The target is late blight resistance protein homolog R1A-3 from Coffea arabica, possibly a single domain of it: MEGQRWELMEGGFPKLRVLTLTYFKVVEWTETDPDSDDYFLCLQQLNLDSTRILKMMPSCLGRISTLETIEIDHCGDRVKSLVREIEEAQKNYGNVNLEIIID

The starting nanobody, numbered sequentially along the chain rather than by an antibody scheme: QVQLVESGGGLVQAGGSLRLSCAASGSISRILPSGWYRQAPGKQRELVATIFSDGSTDYADSVKGRFTISRDNAKNTVYLQMNSLKPEDTAVYYCRHAIITRRPYRPYWGQGTQVTVSS

The predicted pose of the binder on its target:
Amino acid sequence: MEGQRWELMEGGFPKLRVLTLTYFKVVEWTETDPDSDDYFLCLQQLNLDSTRILKMMPSCLGRISTLETIEIDHCGDRVKSLVREIEEAQKNYGNVNLEIIID
Amino acid sequence: QVQLVESGGGLVQAGGSLRLSCAASGSISRILPSGWYRQAPGKQRELVATIFSDGSTDYADSVKGRFTISRDNAKNTVYLQMNSLKPEDTAVYYCRHAIITRRPYRPYWGQGTQVTVSS
């Protein structure tokens, strides 16, 4: 499956609290510097809707301490697995209250 | 601190097989998803196979039925068994481990190993 790559740049979206991706046409969603924490500094909620071709999510999502909710709607088993890996990382670093909502 | 060592690449005739391995070493607390990617000259890198922490797997359509990803958790090693190789499988293959260490969770990449399939 062919598709786009999106590299999240350092300092992008510093005040964004809610990110909703609907029909997100990206296959690989990554960050430019995986050692940086300067991504989504205020993000609390990530919503994925009808995002079925995504195969990679940025590792920084596993480290964002403000993240409270990830909601998935109509995204399929691959995206579900990606979100479960993010949840495991978040729990390992102390965010045990992250809520995953799968529809 | 964390190093990935890939092996198993090389030159093989069409129809042949190769087994790639990628061992992660260092101060590793947990390895979450592991995978193999490939990049042919002039093309974008593509995901070939992923194995998740629960053991489930996912493959690119172009390799389903021919390639098998597996993992030995005791050795922190991921494998890619490549059967029925075709010239279009020629690429540099990279392993990727998403690893939890004392440092924050992040991906680690191997240096790449060349796979060349001659007709």

Every structure and binding outcome here comes from computation, not measurement.

The first candidate carries R30→S in the nanobody's CDR1, and the change seems to hurt predicted binding. Serine replaces a long, positive side chain with a short, neutral one. Neither this candidate nor its parent, the starting design, can be placed reliably on the target, so no particular contact can be blamed.

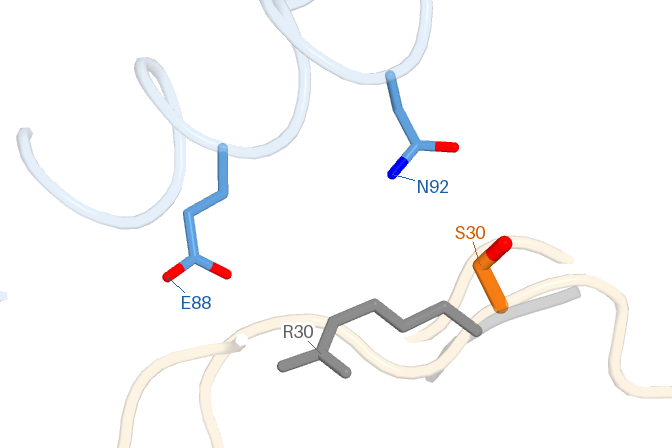
R30→S beside target E88 and N92, with the old side chain in gray, the new one in orange and target residues in blue. In every panel, a dashed line is a polar contact in that particular model; only those that persist from model to model count as bonds in the text.

The outcome of R30→N is a predicted loss of binding relative to the parent. Asparagine offers an amide for hydrogen bonding but lacks arginine's reach and charge. The pose remains uncertain, and with both neutral replacements falling behind, R30 stays.

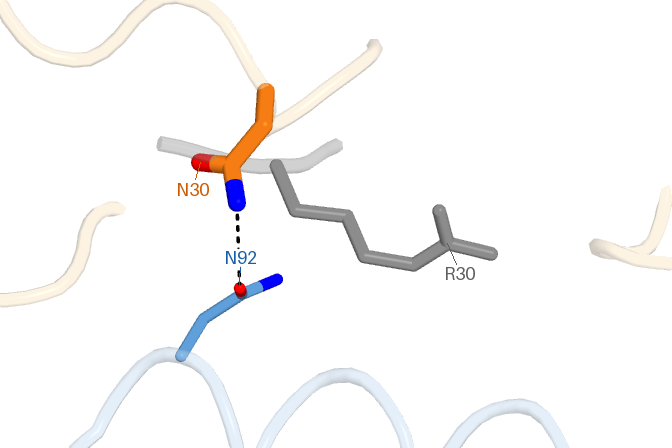
R30→N near target N92, with the old binder laid onto the new pose.

I100→F, in CDR3, is worth a look because it impairs modelled binding. The position stays hydrophobic, but a branched aliphatic group becomes a larger, flat ring. Without a dependable pose there is no telling whether that ring crowds the target or misses it.

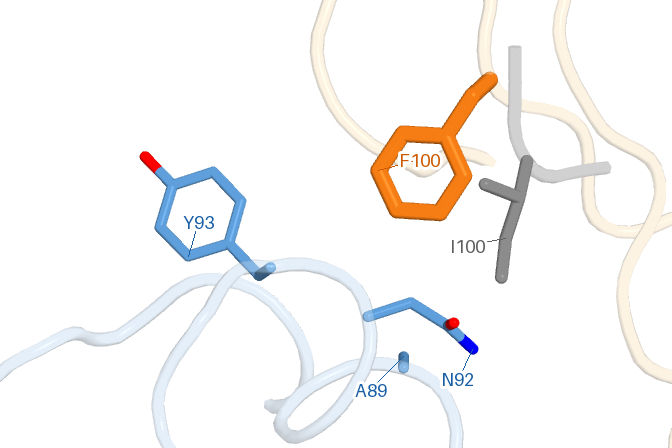
I100→F with target A89, N92 and Y93.

For the S53→P variant, in CDR2, we'd expect weaker binding than the parent's. Proline removes both the hydroxyl and the backbone NH, and it restricts how the loop can turn. Any of these could matter, but the complex is too poorly defined to say.

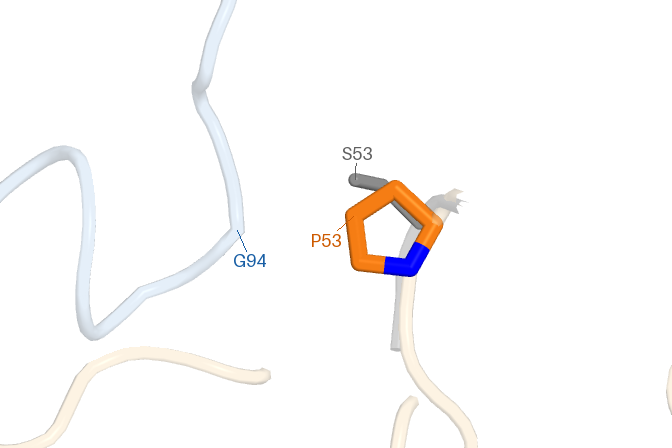
S53→P near target G94, with the old binder superposed on the new pose.

The S53→R change seems to weaken predicted binding. It puts a long, positive side chain where a small, polar one was. Although the target has many acidic residues, the added charge does not lead to a settled pose.

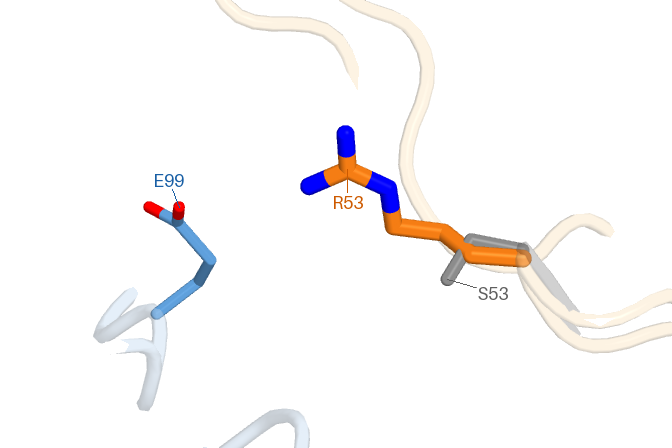
S53→R near target E99, with the old binder overlaid on the new pose.

The outcome of S53→G is a drop in computed binding. Glycine strips away the side chain and loosens the CDR2 backbone, yet the nanobody's placement stays unresolved. The parent keeps its serine.

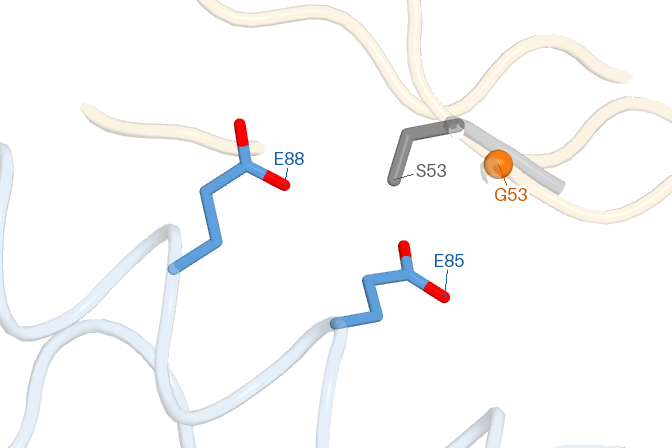
S53→G with target E85 and E88.

L32→R, in CDR1, is predicted to impair binding. A compact hydrophobic side chain gives way to a charged one that is costly to bury. Leucine may be useful for packing, either within the loop or against the target, though there are no trustworthy contacts to confirm it.

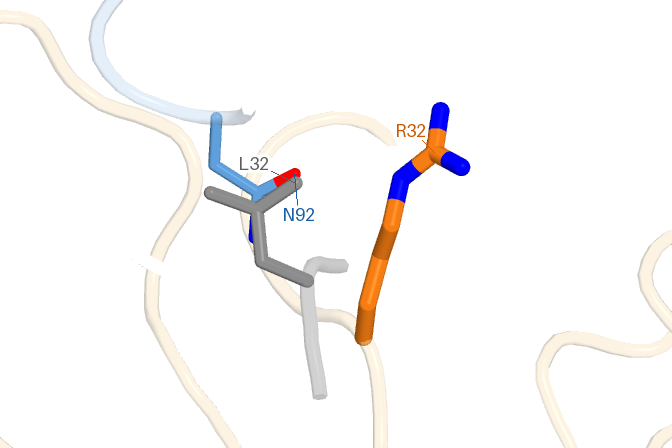
L32→R near target N92, with the old binder laid onto the new pose.

With Y105→D, we'd expect binding to be weaker than the parent's. This substitution trades a broad aromatic surface in CDR3 for a short, negative side chain. The docking remains ambiguous, so the loss of the ring cannot be separated from the arrival of the charge.

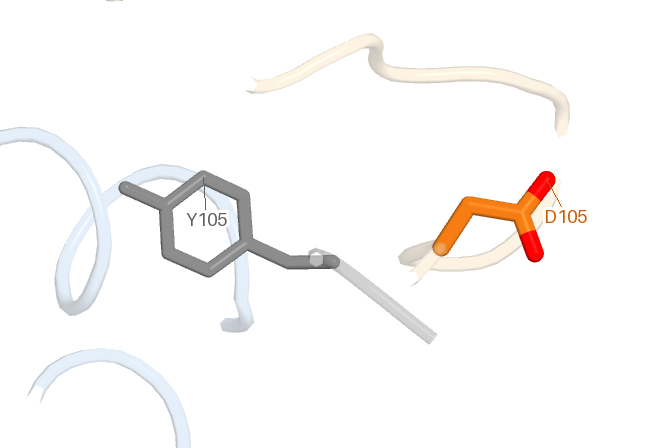
Y105→D, with the old binder superposed on the new pose and no target residue near enough to draw.

The R106→P change seems to hurt modelled binding. It removes a positive charge from CDR3 and puts a second proline directly before the nanobody's P107, which should stiffen that stretch. No credible binding arrangement emerges, and R106 is retained.

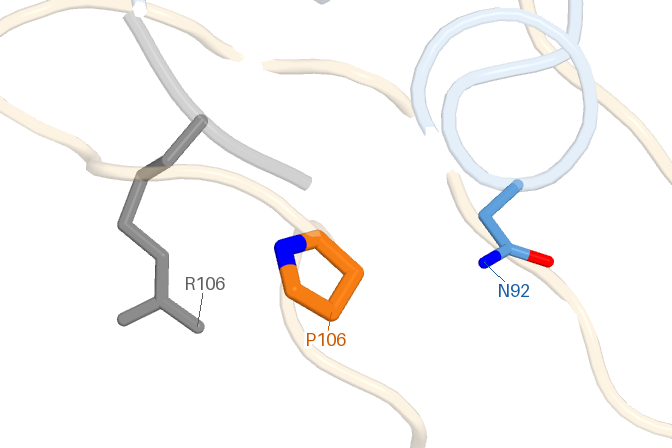
R106→P near target N92, with the old binder overlaid on the new pose.

The outcome of Y105→L is a predicted loss of binding. Leucine keeps hydrophobic character while giving up tyrosine's ring and hydroxyl. Neither version has a well-defined interface, which leaves the result unexplained.

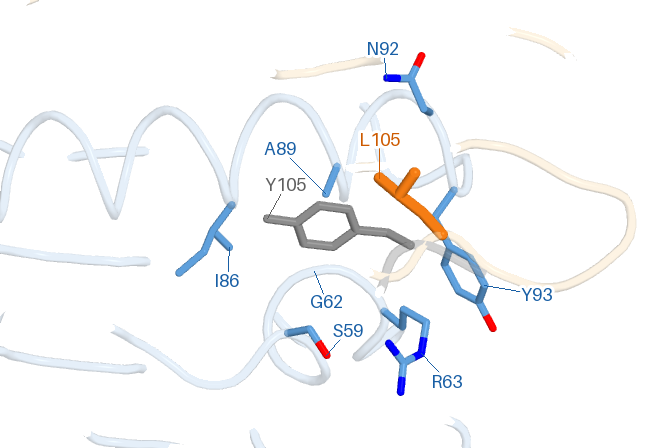
Y105→L among target S59, G62, R63, I86, A89, N92 and Y93.

P107→W, toward the end of CDR3, lowers computed binding. Tryptophan offers far more surface than proline, but it also needs more room and releases proline's hold on the backbone. The extra bulk does not anchor the nanobody at any clear site.

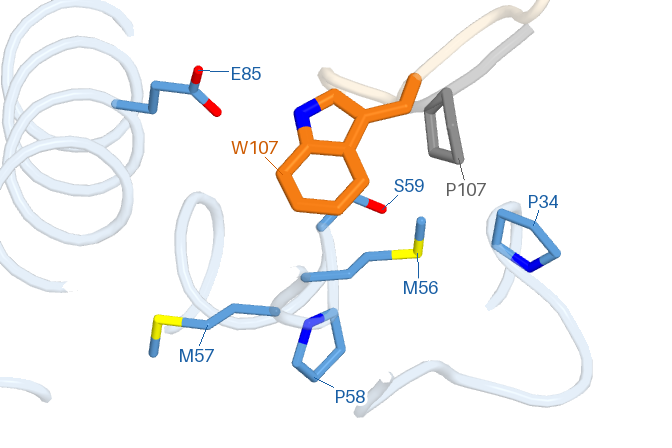
P107→W with target P34, M56, M57, P58, S59 and E85.

For the P107→L variant, we'd expect binding to fall below the parent's. Leucine is a more modest hydrophobic replacement, so tryptophan's exceptional size is unlikely to be the whole problem at this position. Again the pose is too doubtful to read.

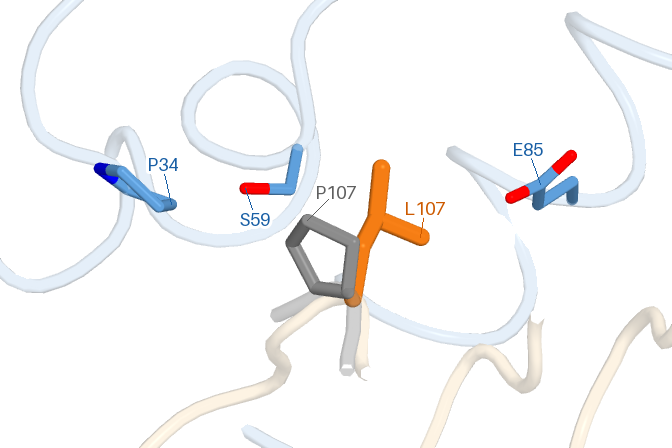
P107→L with target P34, S59 and E85.

The Y105→P change seems to reduce predicted binding. It removes the aromatic side chain and creates a run of proline, proline, arginine and proline from nanobody position 104 to 107. That should constrain CDR3 tightly, but it yields no convincing fit to the target.

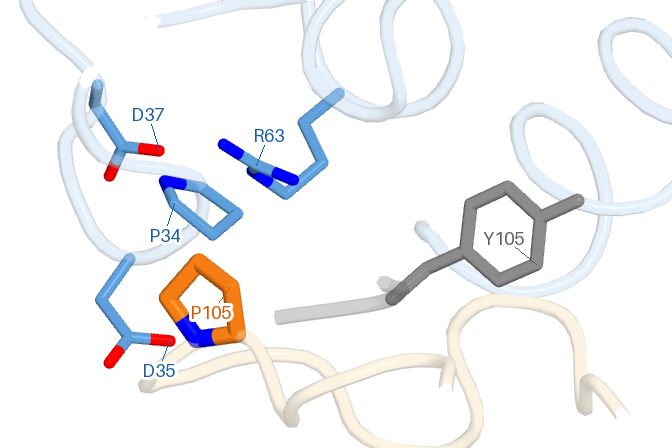
Y105→P near target P34, D35, D37 and R63, with the old binder laid onto the new pose.

The outcome of P107→H is a loss of modelled binding, with the pose still unsettled. A polar ring now joins an aromatic and an aliphatic side chain in trailing proline here. One inference that fits all three is that this position benefits from proline's backbone constraint.

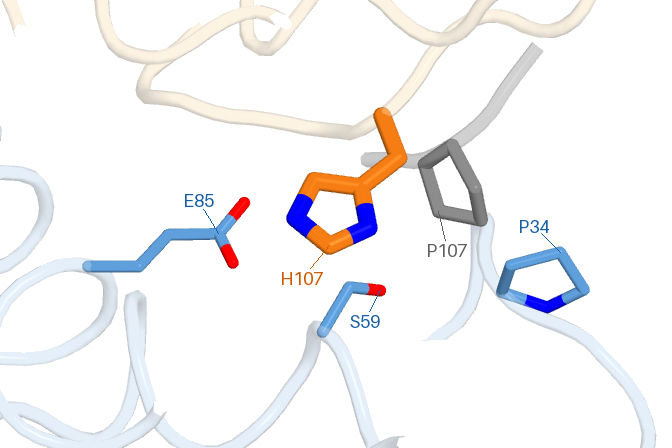
P107→H with target P34, S59 and E85.

Y105→H is predicted to impair binding. Histidine preserves a ring, though a smaller and more polar one than tyrosine's. Like the other replacements at position 105 on this parent, it gives no reliable contacts to interpret.

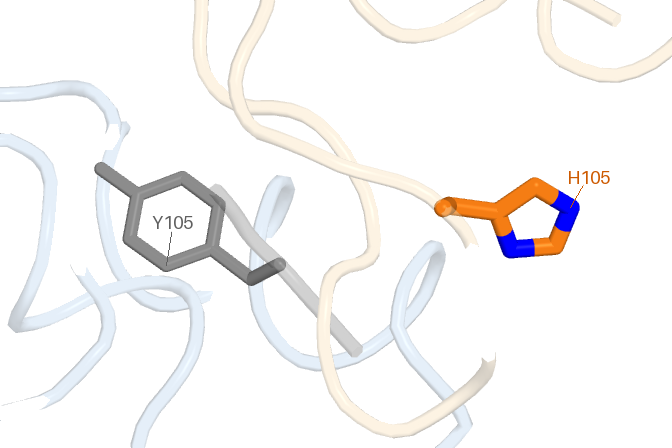
Y105→H, with the old binder overlaid on the new pose and no target residue within drawing range.

For the S53→N variant, we'd expect weaker binding than the parent's. Even a fairly conservative polar exchange falls behind serine, as proline, arginine and glycine do. Serine's combination of small size and a hydroxyl may suit CDR2, although the uncertain pose cannot show this. The starting design remains the parent.

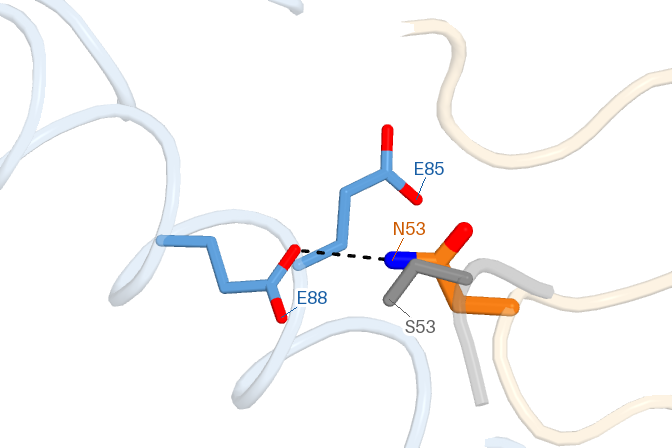
S53→N with target E85 and E88.

The P33→G change, in CDR1, seems to help predicted binding greatly. The parent has no dependable pose, whereas this candidate has an interface that can be read, with G33 only grazing the target's helical residue E85. So slight a contact does not explain so large a gain. More plausibly the effect is indirect: glycine removes the proline ring and allows backbone angles that proline forbids, which may let CDR1 and its neighbors settle against the helix. P33→G is carried forward, and this candidate becomes the parent.

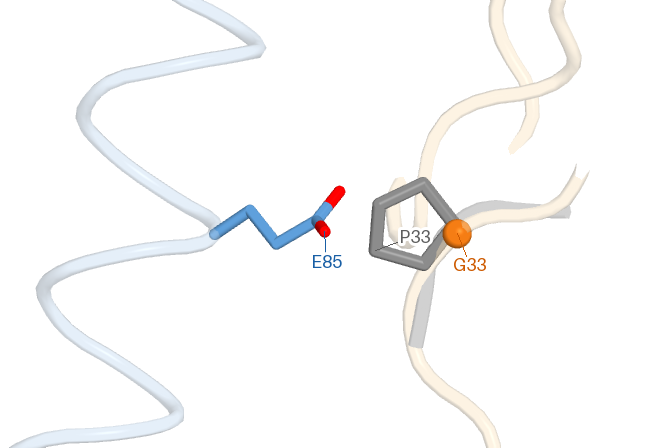
P33→G with target E85.

The outcome of P104→G, in CDR3, is a large predicted gain in binding over that parent. P104 packs against the target's R63 and Y93. G104 gives up this packing and instead makes a hydrogen bond from its backbone to target Y93.

Contacts also shift well beyond the substitution. In CDR2, F52 now packs against target E85 and the backbone of S53 hydrogen-bonds to the same residue, while I100 in CDR3 comes to rest on target Y93. Two interactions disappear: the salt bridge from nanobody D58 to target K55, and the hydrogen bond from nanobody Y105 to target E85. The likely reading is that a freer CDR3 lets the nanobody reseat itself, with CDR2 taking over at E85. The new parent carries both P33→G and P104→G.

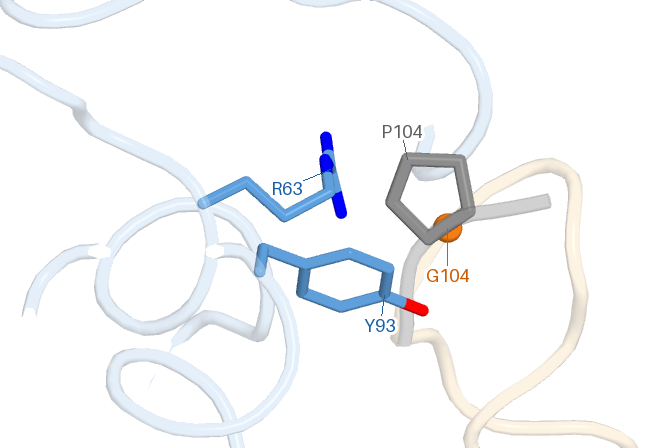
P104→G with target R63 and Y93.

Y105→L, now made on the parent with both glycines, is worth a look because it improves predicted binding. Y105 packs against the target's S59, A89 and Y93, and its backbone hydrogen-bonds to target S59, R63 and Y93. L105 keeps the packing on S59 and A89 and the backbone bond to R63, but loses the rest.

Elsewhere, nanobody R30 gains packing against target E88, D58 recovers its salt bridge to target K55, and I100 moves its packing from target Y93 to A89. Nanobody S53 loses a hydrogen bond to target E88, and T101 loses a backbone hydrogen bond to target Y93. A smaller nonpolar side chain may fit better beside the small target residues S59 and A89, allowing the interface to shift away from Y93. The same substitution lowers predicted binding in the starting design, so leucine's advantage appears to depend on the loop shapes that one or both glycines permit. Y105→L is kept.

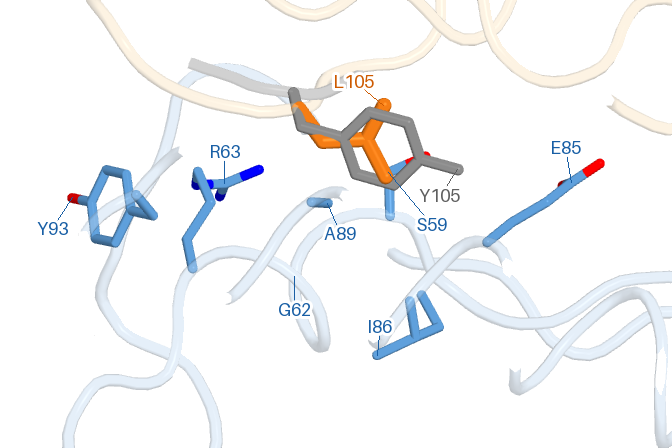
Y105→L among target S59, G62, R63, E85, I86, A89 and Y93.

The best design overall combines P33→G, P104→G and Y105→L. It is predicted to bind far better than the start, with a confidently modelled interface: QVQLVESGGGLVQAGGSLRLSCAASGSISRILGSGWYRQAPGKQRELVATIFSDGSTDYADSVKGRFTISRDNAKNTVYLQMNSLKPEDTAVYYCRHAIITRRGLRPYWGQGTQVTVSS

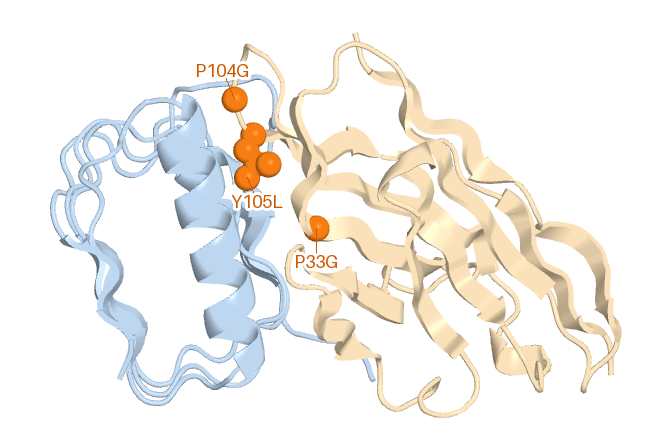
The whole final complex, with the target in pale blue, the binder in pale orange and the side chains that differ from the start as orange spheres.

The predictions favor a binder that lays hydrophobic side chains along the target's helical surface from R78 to N92. Nanobody F52 covers target R78, S81, L82 and E85, L32 rests on target E85 and E88, and I100 meets target A89 and N92. A medium-sized aliphatic residue at nanobody position 105 packs on target S59 and A89 while its backbone bonds to target R63. Small polar residues complete this face in CDR2, where S53 bonds through its backbone to target E85, and D54 and S56 hydrogen-bond to target S81.

Around that packing, the model pairs opposite charges. Nanobody R30, R103 and R106 form salt bridges with target E88, D35 and D37, respectively, and nanobody D58 pairs with target K55 and R78. R106 and P107 also lie against the target's loop residue P34. The framework takes part too: Y37 joins CDR3's R96 in packing on target M56, L47 lies against target K55, and R45 forms a salt bridge with target E28 and a backbone hydrogen bond to target R5. Nanobody R45 and R106 also sit near like charges, target R5 and R63 respectively, so further positive charge there calls for caution.

Above all, the predictions favor glycine over proline at nanobody positions 33 and 104, with leucine at 105 once those glycines are in place. They do not favor loosening everywhere, since glycine at 53 and every replacement of P107 fare worse. They also count against serine or asparagine at 30, arginine at 32, phenylalanine at 100, the other replacements of S53, proline at 106, and aspartate, proline or histidine at 105. All of those cautions come from a parent with an uncertain pose, and the reversal of Y105→L shows that a substitution's predicted effect can change once the loops around it do.